# Side-chain swaps in a minibinder against a DUF3558 protein

The target is a DUF3558 domain-containing protein from Streptosporangium sandarakinum.

Target sequence: MIPRCTIYRPRQALIGTLLAGFFLSACSAGGTTDVASSRTLANPDAVVDAMNEAGIKCVNLQLLRLDEPKPTITAGSCTLFTESGEWAGSVKIMTSTKSSDELYAAEAAFYHQPDITAMTTFPIWIAQGDGWTVSCGTGQDQAERIAVALGGKAVSIAG

Starting binder: QMRSLDAVIRAAKRLGYDKVIKYDDGRVILRRDDDDDDDMYVIQINLDKDGKVKSMLFLRRAAR

Predicted complex (target, then binder):
């Protein structure tokens, strides 16, 4: 087991049954092959679940309809709360079965429409991973936190 | 530039977002009140503790 068994919490219970550690002599099968985990961030619900599991509480997911439907893209929004239960804003979540680049391009194209640009404070911060984005507006700290939690990176849209 | 709530509201009103709804928790909703358009346009503004614009999200419903 890797010390960073940071999932240690789930494993803590297993390690708490450390006695199973005696089992260690043969504890090979475990979760080696299923590490890829069936957990994919294929839709906004999955992204929200991942955020909540990482301690980033986002609730009341509302799926959005695109005026230009693309079978590869699903969009939604949810409301962030701090650990102390204070409202911390809302985010826009998008997932794509094709690429996160198309998600970034779509969000950038949206903010670069002249009327939208005129109302926008740039840069706009986005947490981006494989096949997903979470757009956080001017919230750089939020985007960075989400990116770290979900294994992505924080990127920005300049004006 | 467009950082104050008043400036954002003025710009949004020029774009047809006439309805402003403010919540106690720092959320402001700007809605386009246009019966001729089947689309519903919403801008959600998140304010910080000082009442300054923290983030702004455009939410579009294509449902008719």

All structures and binding effects here are computed predictions, and none has been measured.

## Asp25Glu + Met56Ile + Phe58Leu

Modeling suggests that, upon Asp25Glu + Met56Ile + Phe58Leu, the binder loses affinity. In the starting design, loop residue Asp25 rests on target Trp87, while on the binder's fourth strand Met56 meets target Met119 and Thr120, and Phe58 meets target Phe110. The variant cannot be placed reliably. Shortening two hydrophobic side chains may loosen the fit, but this step cannot separate the swaps.

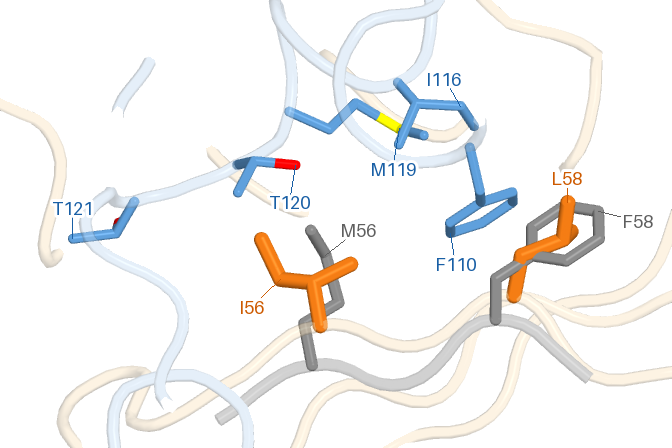
Met56Ile and Phe58Leu, laid onto the earlier pose near target Phe110 and Met119, with old side chains gray, new ones orange and target residues blue. In every panel, a dashed line is a polar contact in that particular model; the description keeps to bonds found in a majority of the models.

## Ser55Glu + Phe58Leu

The binder with Ser55Glu + Phe58Leu should bind less avidly than the incumbent, still the starting design. Binder Ser55, also on the fourth strand, originally sits against target Gly137, and no dependable pose emerges after the swaps. Both steps so far remove the Phe58 ring, which makes that loss a suspect.

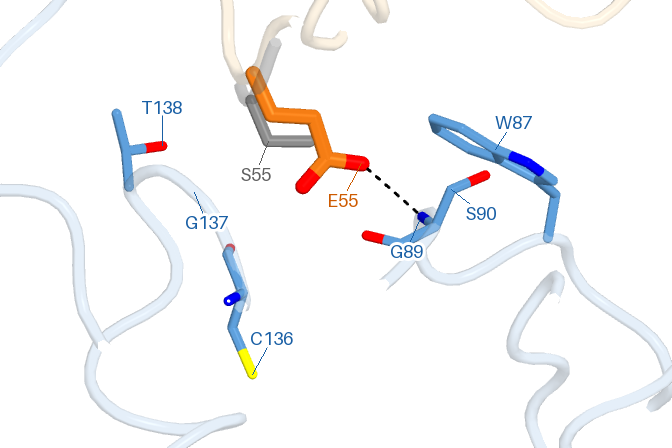
Ser55Glu with target Trp87, Ser90 and Gly137.

## Leu47Arg + Leu59Ile

With Leu47Arg + Leu59Ile in place, the target is predicted to be engaged about as well as by the incumbent, which stays. On the binder's third strand, position 47 goes from grazing target Trp87 to grazing Ala88. Ile59 keeps leucine's hydrophobic contact with target Leu64. The pose shifts, and gains such as a salt bridge from binder Asp38 to target Arg65 may offset lost packing on Trp87.

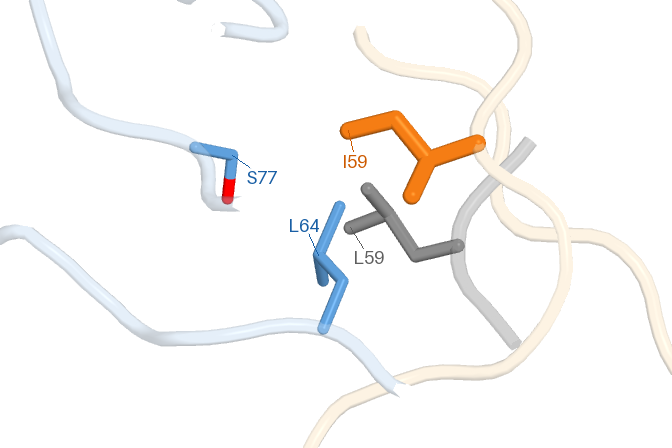
Leu59Ile with target Leu64 and Ser77.

## Met2Glu + Arg60Lys

Modeling suggests that, upon Met2Glu + Arg60Lys, the binder roughly retains its affinity, though an uncertain pose makes that doubtful. Met2, in the binder's N-terminal loop, originally lies on target Met119, and Arg60 only brushes target Arg65 and Asp67. Lysine preserves the charge, but what the new residues touch is unknown. Neither swap is kept.

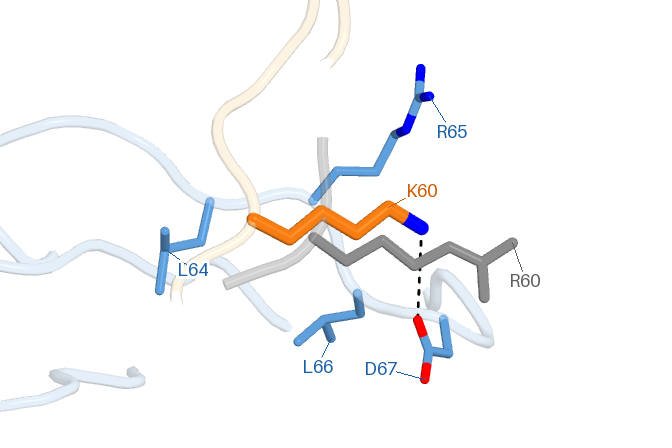
Arg60Lys with target Arg65 and Asp67.

## Leu15Val + Lys54Val + Met56Phe

The binder with Leu15Val + Lys54Val + Met56Phe should bind less avidly than the incumbent. Before the swaps, Leu15 in the binder's helix leans on target Asp115, Lys54 hydrogen-bonds to the backbone of target Ala88, and Met56 lies against target Met119. The variant has no trustworthy placement. Valine cannot make lysine's side-chain hydrogen bond, and a rigid ring may fit poorly at 56, but either explanation is a guess.

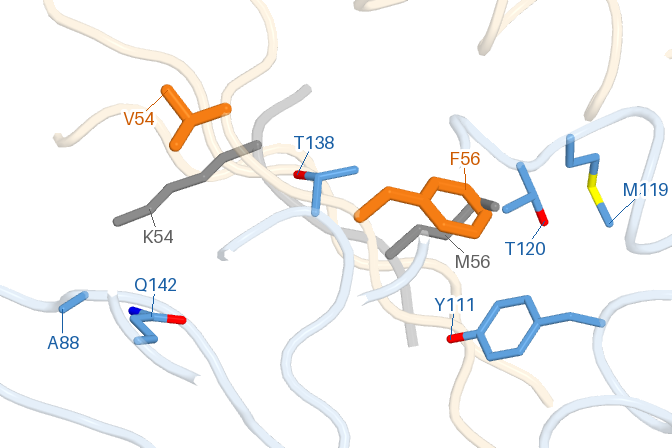
Met56Phe and Lys54Val with target Ala88, Met119 and Thr138.

## Gln44Val + Ser55Glu

With Gln44Val + Ser55Glu in place, the target should be engaged better, and this becomes the incumbent. Position 44, on the binder's third strand, trades a hydrogen bond to target Ser90 for packing against Trp87. Valine suits both a strand and an aromatic neighbor. Glu55 only skims the target around Gly89 and Gly139, while binder Phe58 gains contact with target Met119. Since Ser55Glu is at least tolerable here, suspicion of Phe58Leu in the second step grows.

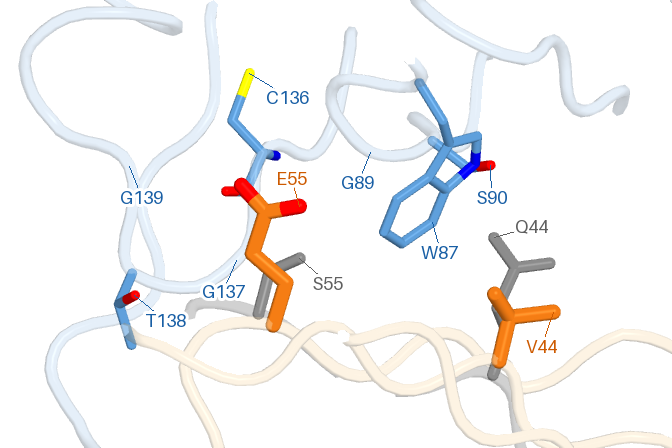
Ser55Glu and Gln44Val with target Trp87, Ser90 and Gly139.

## Arg27Glu + Asn46Met

Modeling suggests that, upon Arg27Glu + Asn46Met, the binder loses a great deal of affinity. In the incumbent, Arg27 on the second strand and Asn46 on the third both touch target Trp87. The variant finds no convincing pose. Arginine's flat, positive end suits a tryptophan ring much better than a carboxylate does, so the charge reversal could be responsible, though Met46 may contribute.

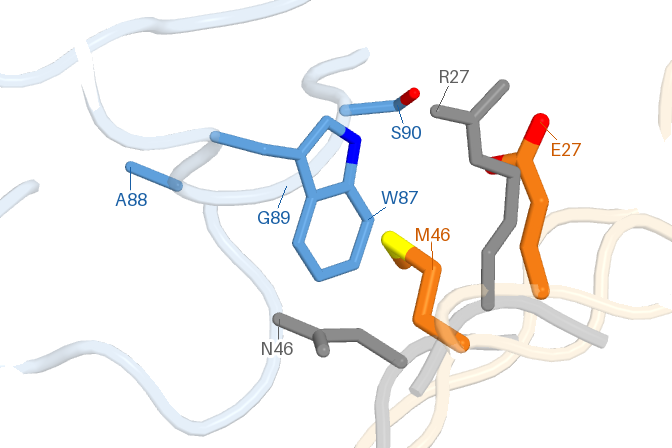
Asn46Met and Arg27Glu with target Trp87 and Ala88.

## Arg61Phe

The binder with Arg61Phe should bind more avidly than the incumbent, and replaces it. Late in the binder's fourth strand, Arg61 lies against target Gln62 and Leu64 and hydrogen-bonds to Gln62. Phenylalanine gives up that bond but keeps both neighbors. This lone swap earns the credit, probably because a nonpolar ring covers leucine better than a charged side chain does.

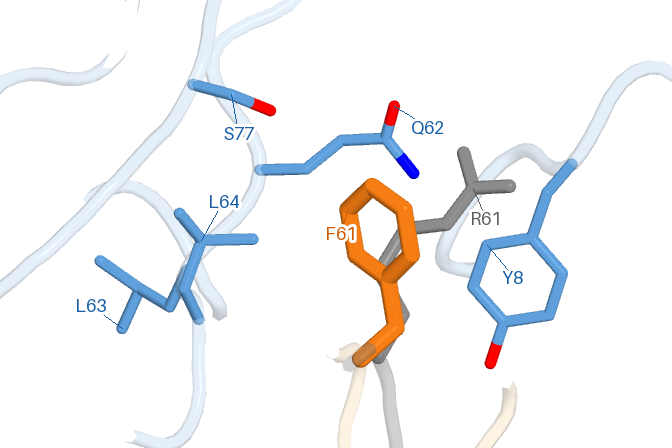
Arg61Phe with target Gln62 and Leu64.

## Ala12Ile + Phe58Leu

With Ala12Ile + Phe58Leu in place, the target is expected to be engaged far worse than by the incumbent. There, binder Phe58 nestles among target Phe110, Tyr111, Ile116 and Met119, and Ala12 in the binder's helix just reaches Met119. The variant's position is unresolved. Leucine may underfill that hydrophobic patch, and isoleucine may crowd the helix.

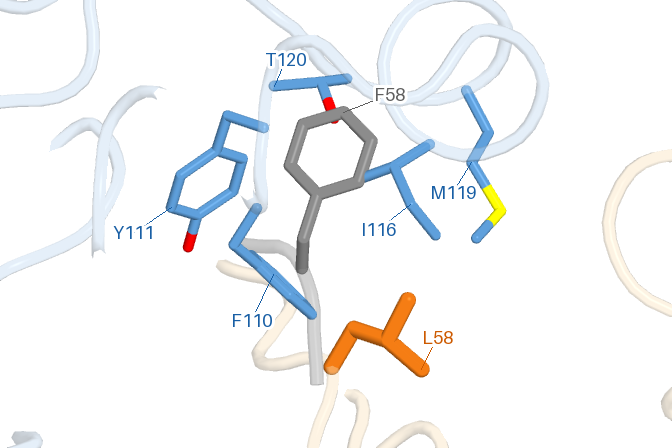
Phe58Leu with target Phe110, Tyr111, Ile116 and Met119.

## Arg27Gln

Modeling suggests that, upon Arg27Gln, the binder loses affinity. Glutamine still lies on target Trp87, but binder Val44 loses that ring and binder Leu57 loses target Lys92, while Met56 picks up target Thr120. Touching the tryptophan is apparently not enough. Arginine's reach, or a cation–π attraction to the ring, may be what counts.

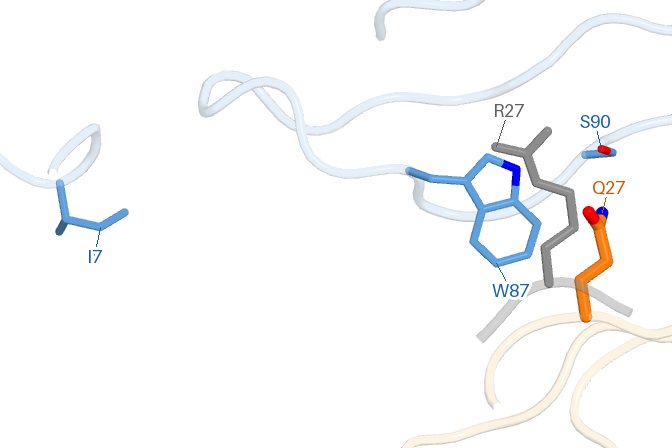
Arg27Gln with target Ile7, Trp87 and Ser90.

## Asp25Asn + Met40Glu + Asn46Arg

The binder with Asp25Asn + Met40Glu + Asn46Arg should bind more avidly than the incumbent, and all three swaps carry forward. Arg46 keeps asparagine's contact with target Trp87 and extends to Ala88, while binder Glu55 settles against target Gly139. Position 25 only grazes Trp87 before and after, and position 40 makes no lasting contact. A second arginine by the ring is the most visible explanation, but it is not isolated.

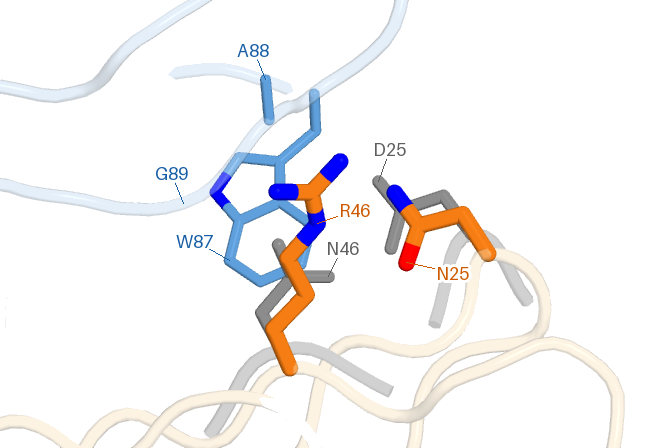
Asn46Arg and Asp25Asn with target Trp87, Ala88 and Gly89.

## Ala12Asp + Ala62Gly

With Ala12Asp + Ala62Gly in place, the target is predicted to be engaged far worse than by the incumbent. Both binder alanines make only light contact, Ala12 with target Met119 and Ala62, in the C-terminal loop, with target Leu63 and Arg65. No credible pose remains. Aspartate is a poor helix former and an awkward neighbor for methionine, while glycine may make the tail floppier.

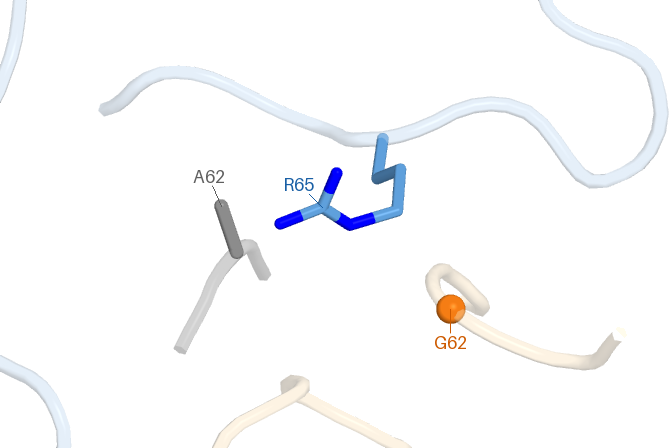
Ala62Gly, laid onto the earlier pose, with target Arg65.

## Ala12Asp + Glu40Ser + Glu55Ala

Modeling suggests that, upon Ala12Asp + Glu40Ser + Glu55Ala, the binder loses much of its affinity. Binder Glu40 has no steady partner to lose, and Glu55 rests on target Gly139. Again the variant cannot be positioned with any certainty. Two large predicted drops now share Ala12Asp, which points toward that swap without clearing its companions.

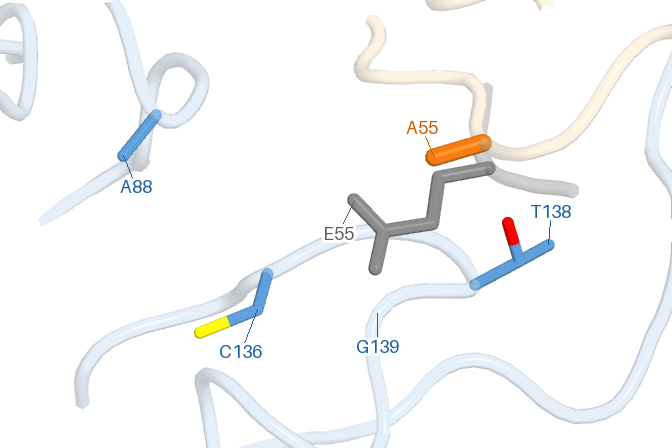
Glu55Ala with target Ala88, Thr138 and Gly139.

## Ile21Glu + Ala62Pro

The binder with Ile21Glu + Ala62Pro should bind more avidly than the incumbent, and takes over. Where alanine only brushed the target, Pro62 sits against its Leu63, Leu64 and Arg65. Proline adds nonpolar surface and may stiffen the tail. Position 21, on the binder's first strand, has no persistent target contact either way, and Glu55 slips off target Gly139. The contacts favor proline as the cause, though Glu21 could act indirectly.

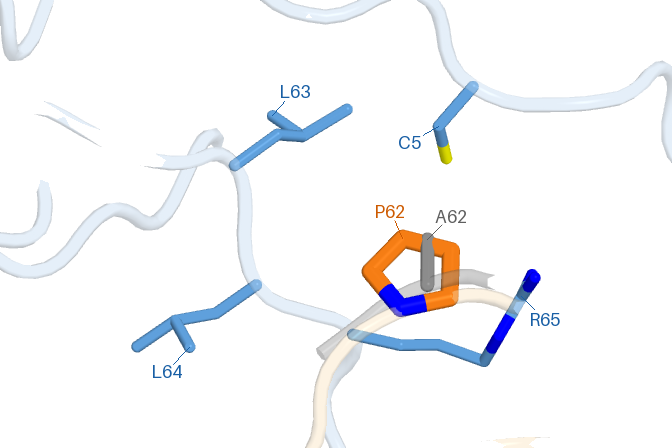
Ala62Pro with target Leu63, Leu64 and Arg65.

## Arg27His + Ile45Leu + Arg64Glu

With Arg27His + Ile45Leu + Arg64Glu in place, the target should be engaged worse than by the incumbent. His27 still meets target Trp87, but is shorter than arginine and mostly uncharged. Binder position 45 loses its faint touch on the same ring, and the binder's terminal residue 64 has no steady contact in either form. The result fits a preference for Arg27 without isolating it.

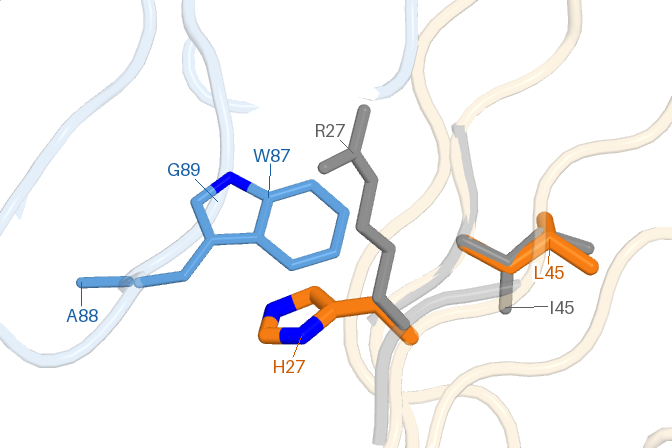
Arg27His and Ile45Leu, with the old binder laid onto the new pose, by target Trp87 and Ala88.

## Ala12Ser + Arg27Glu

Modeling suggests that, upon Ala12Ser + Arg27Glu, the binder loses affinity. The pose shifts: Ser12 presses on target Met119, and Glu27 keeps Trp87 while hydrogen-bonding to target Tyr8, which binder Val44 also reaches. These added contacts don't explain the decline. Losing the positive charge beside Trp87 could, as could serine's weaker helix preference.

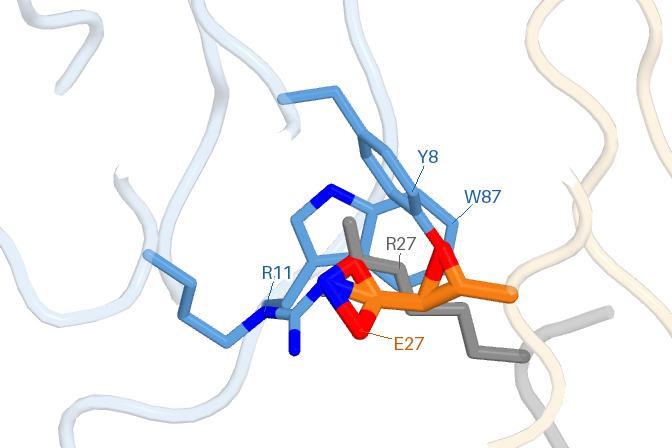
Arg27Glu with target Tyr8, Arg11 and Trp87.

## Arg46Asn + Met56Ile

The binder with Arg46Asn + Met56Ile should bind less avidly than the incumbent. Asn46 keeps target Trp87 but no longer reaches Ala88. Ile56 merely skims target Tyr111 and Met119, whereas methionine lies firmly on Met119. Binder Arg3 gains hydrogen bonds to the target backbone, but Pro62 loses target Leu63. Both swaps shorten a side chain, and either could account for the loss.

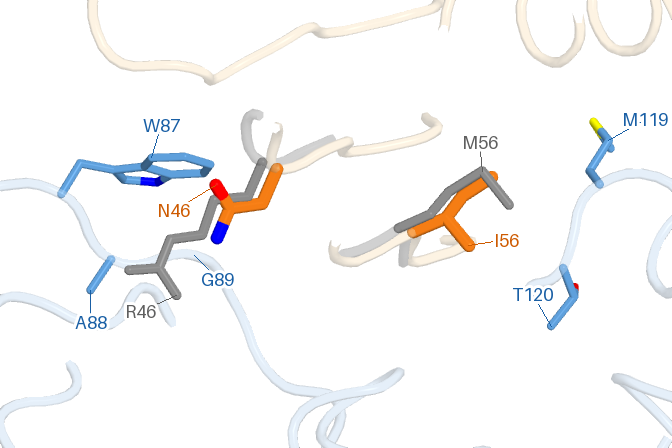
Arg46Asn and Met56Ile with target Trp87, Ala88 and Met119.

## Leu57Asp

With Leu57Asp in place, the target is predicted to be engaged worse than by the incumbent. Leu57, in the binder's fourth strand, spans target Ser90, Val91 and Lys92. Aspartate replaces that packing with a hydrogen bond to Ser90 and forms no salt bridge with Lys92, while binder Pro62 loses target Leu63. The polar bond probably cannot repay the lost nonpolar cover.

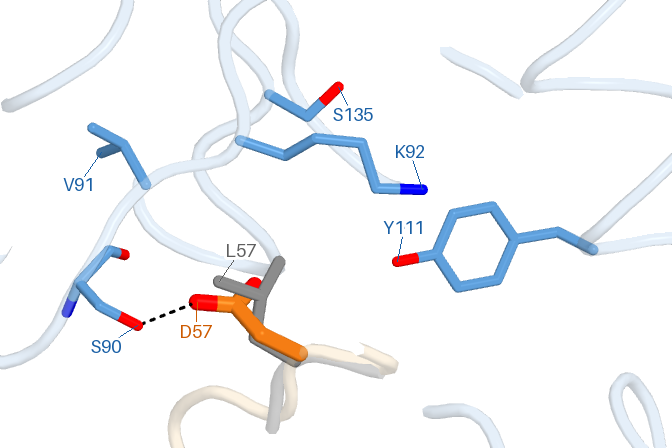
Leu57Asp with target Ser90, Val91 and Lys92.

## What the predictions favor

The best design carries Ile21Glu + Asp25Asn + Met40Glu + Gln44Val + Asn46Arg + Ser55Glu + Arg61Phe + Ala62Pro. It is predicted to bind far better than the start, with a confidently modeled interface.

Final binder: QMRSLDAVIRAAKRLGYDKVEKYDNGRVILRRDDDDDDDEYVIVIRLDKDGKVKEMLFLRFPAR

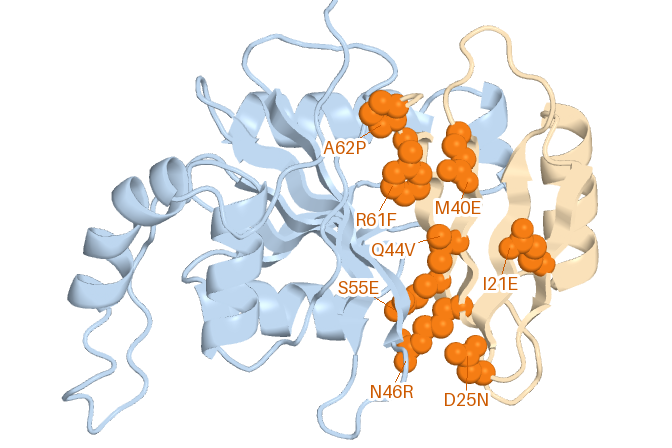
The final complex, with the target pale blue, the binder pale orange and side chains that differ from the start as orange spheres.

The predictions favor a largely hydrophobic fourth strand on the binder. Met56 and Phe58 cover the target's helical patch around Met119, helped by binder Ala11 and Leu15. Leu57 lies across target Ser90 to Lys92, and Leu59, Phe61 and Pro62 gather around target Leu64, where isoleucine also seems acceptable at 59. Single swaps support leucine over aspartate at 57 and phenylalanine over arginine at 61.

Target Trp87 appears to want long, positive side chains: arginine at binder position 27 and, less certainly, 46. Salt bridges from binder Asp39 to target Arg65 and binder Arg60 to target Asp67 complete the modeled interface.

The predictions argue against replacing Arg27 or trading Leu57's packing for a hydrogen bond. They also discourage shrinking Phe58, changing Met56 and putting bulk or charge at Ala12, although those swaps only ever appear alongside others.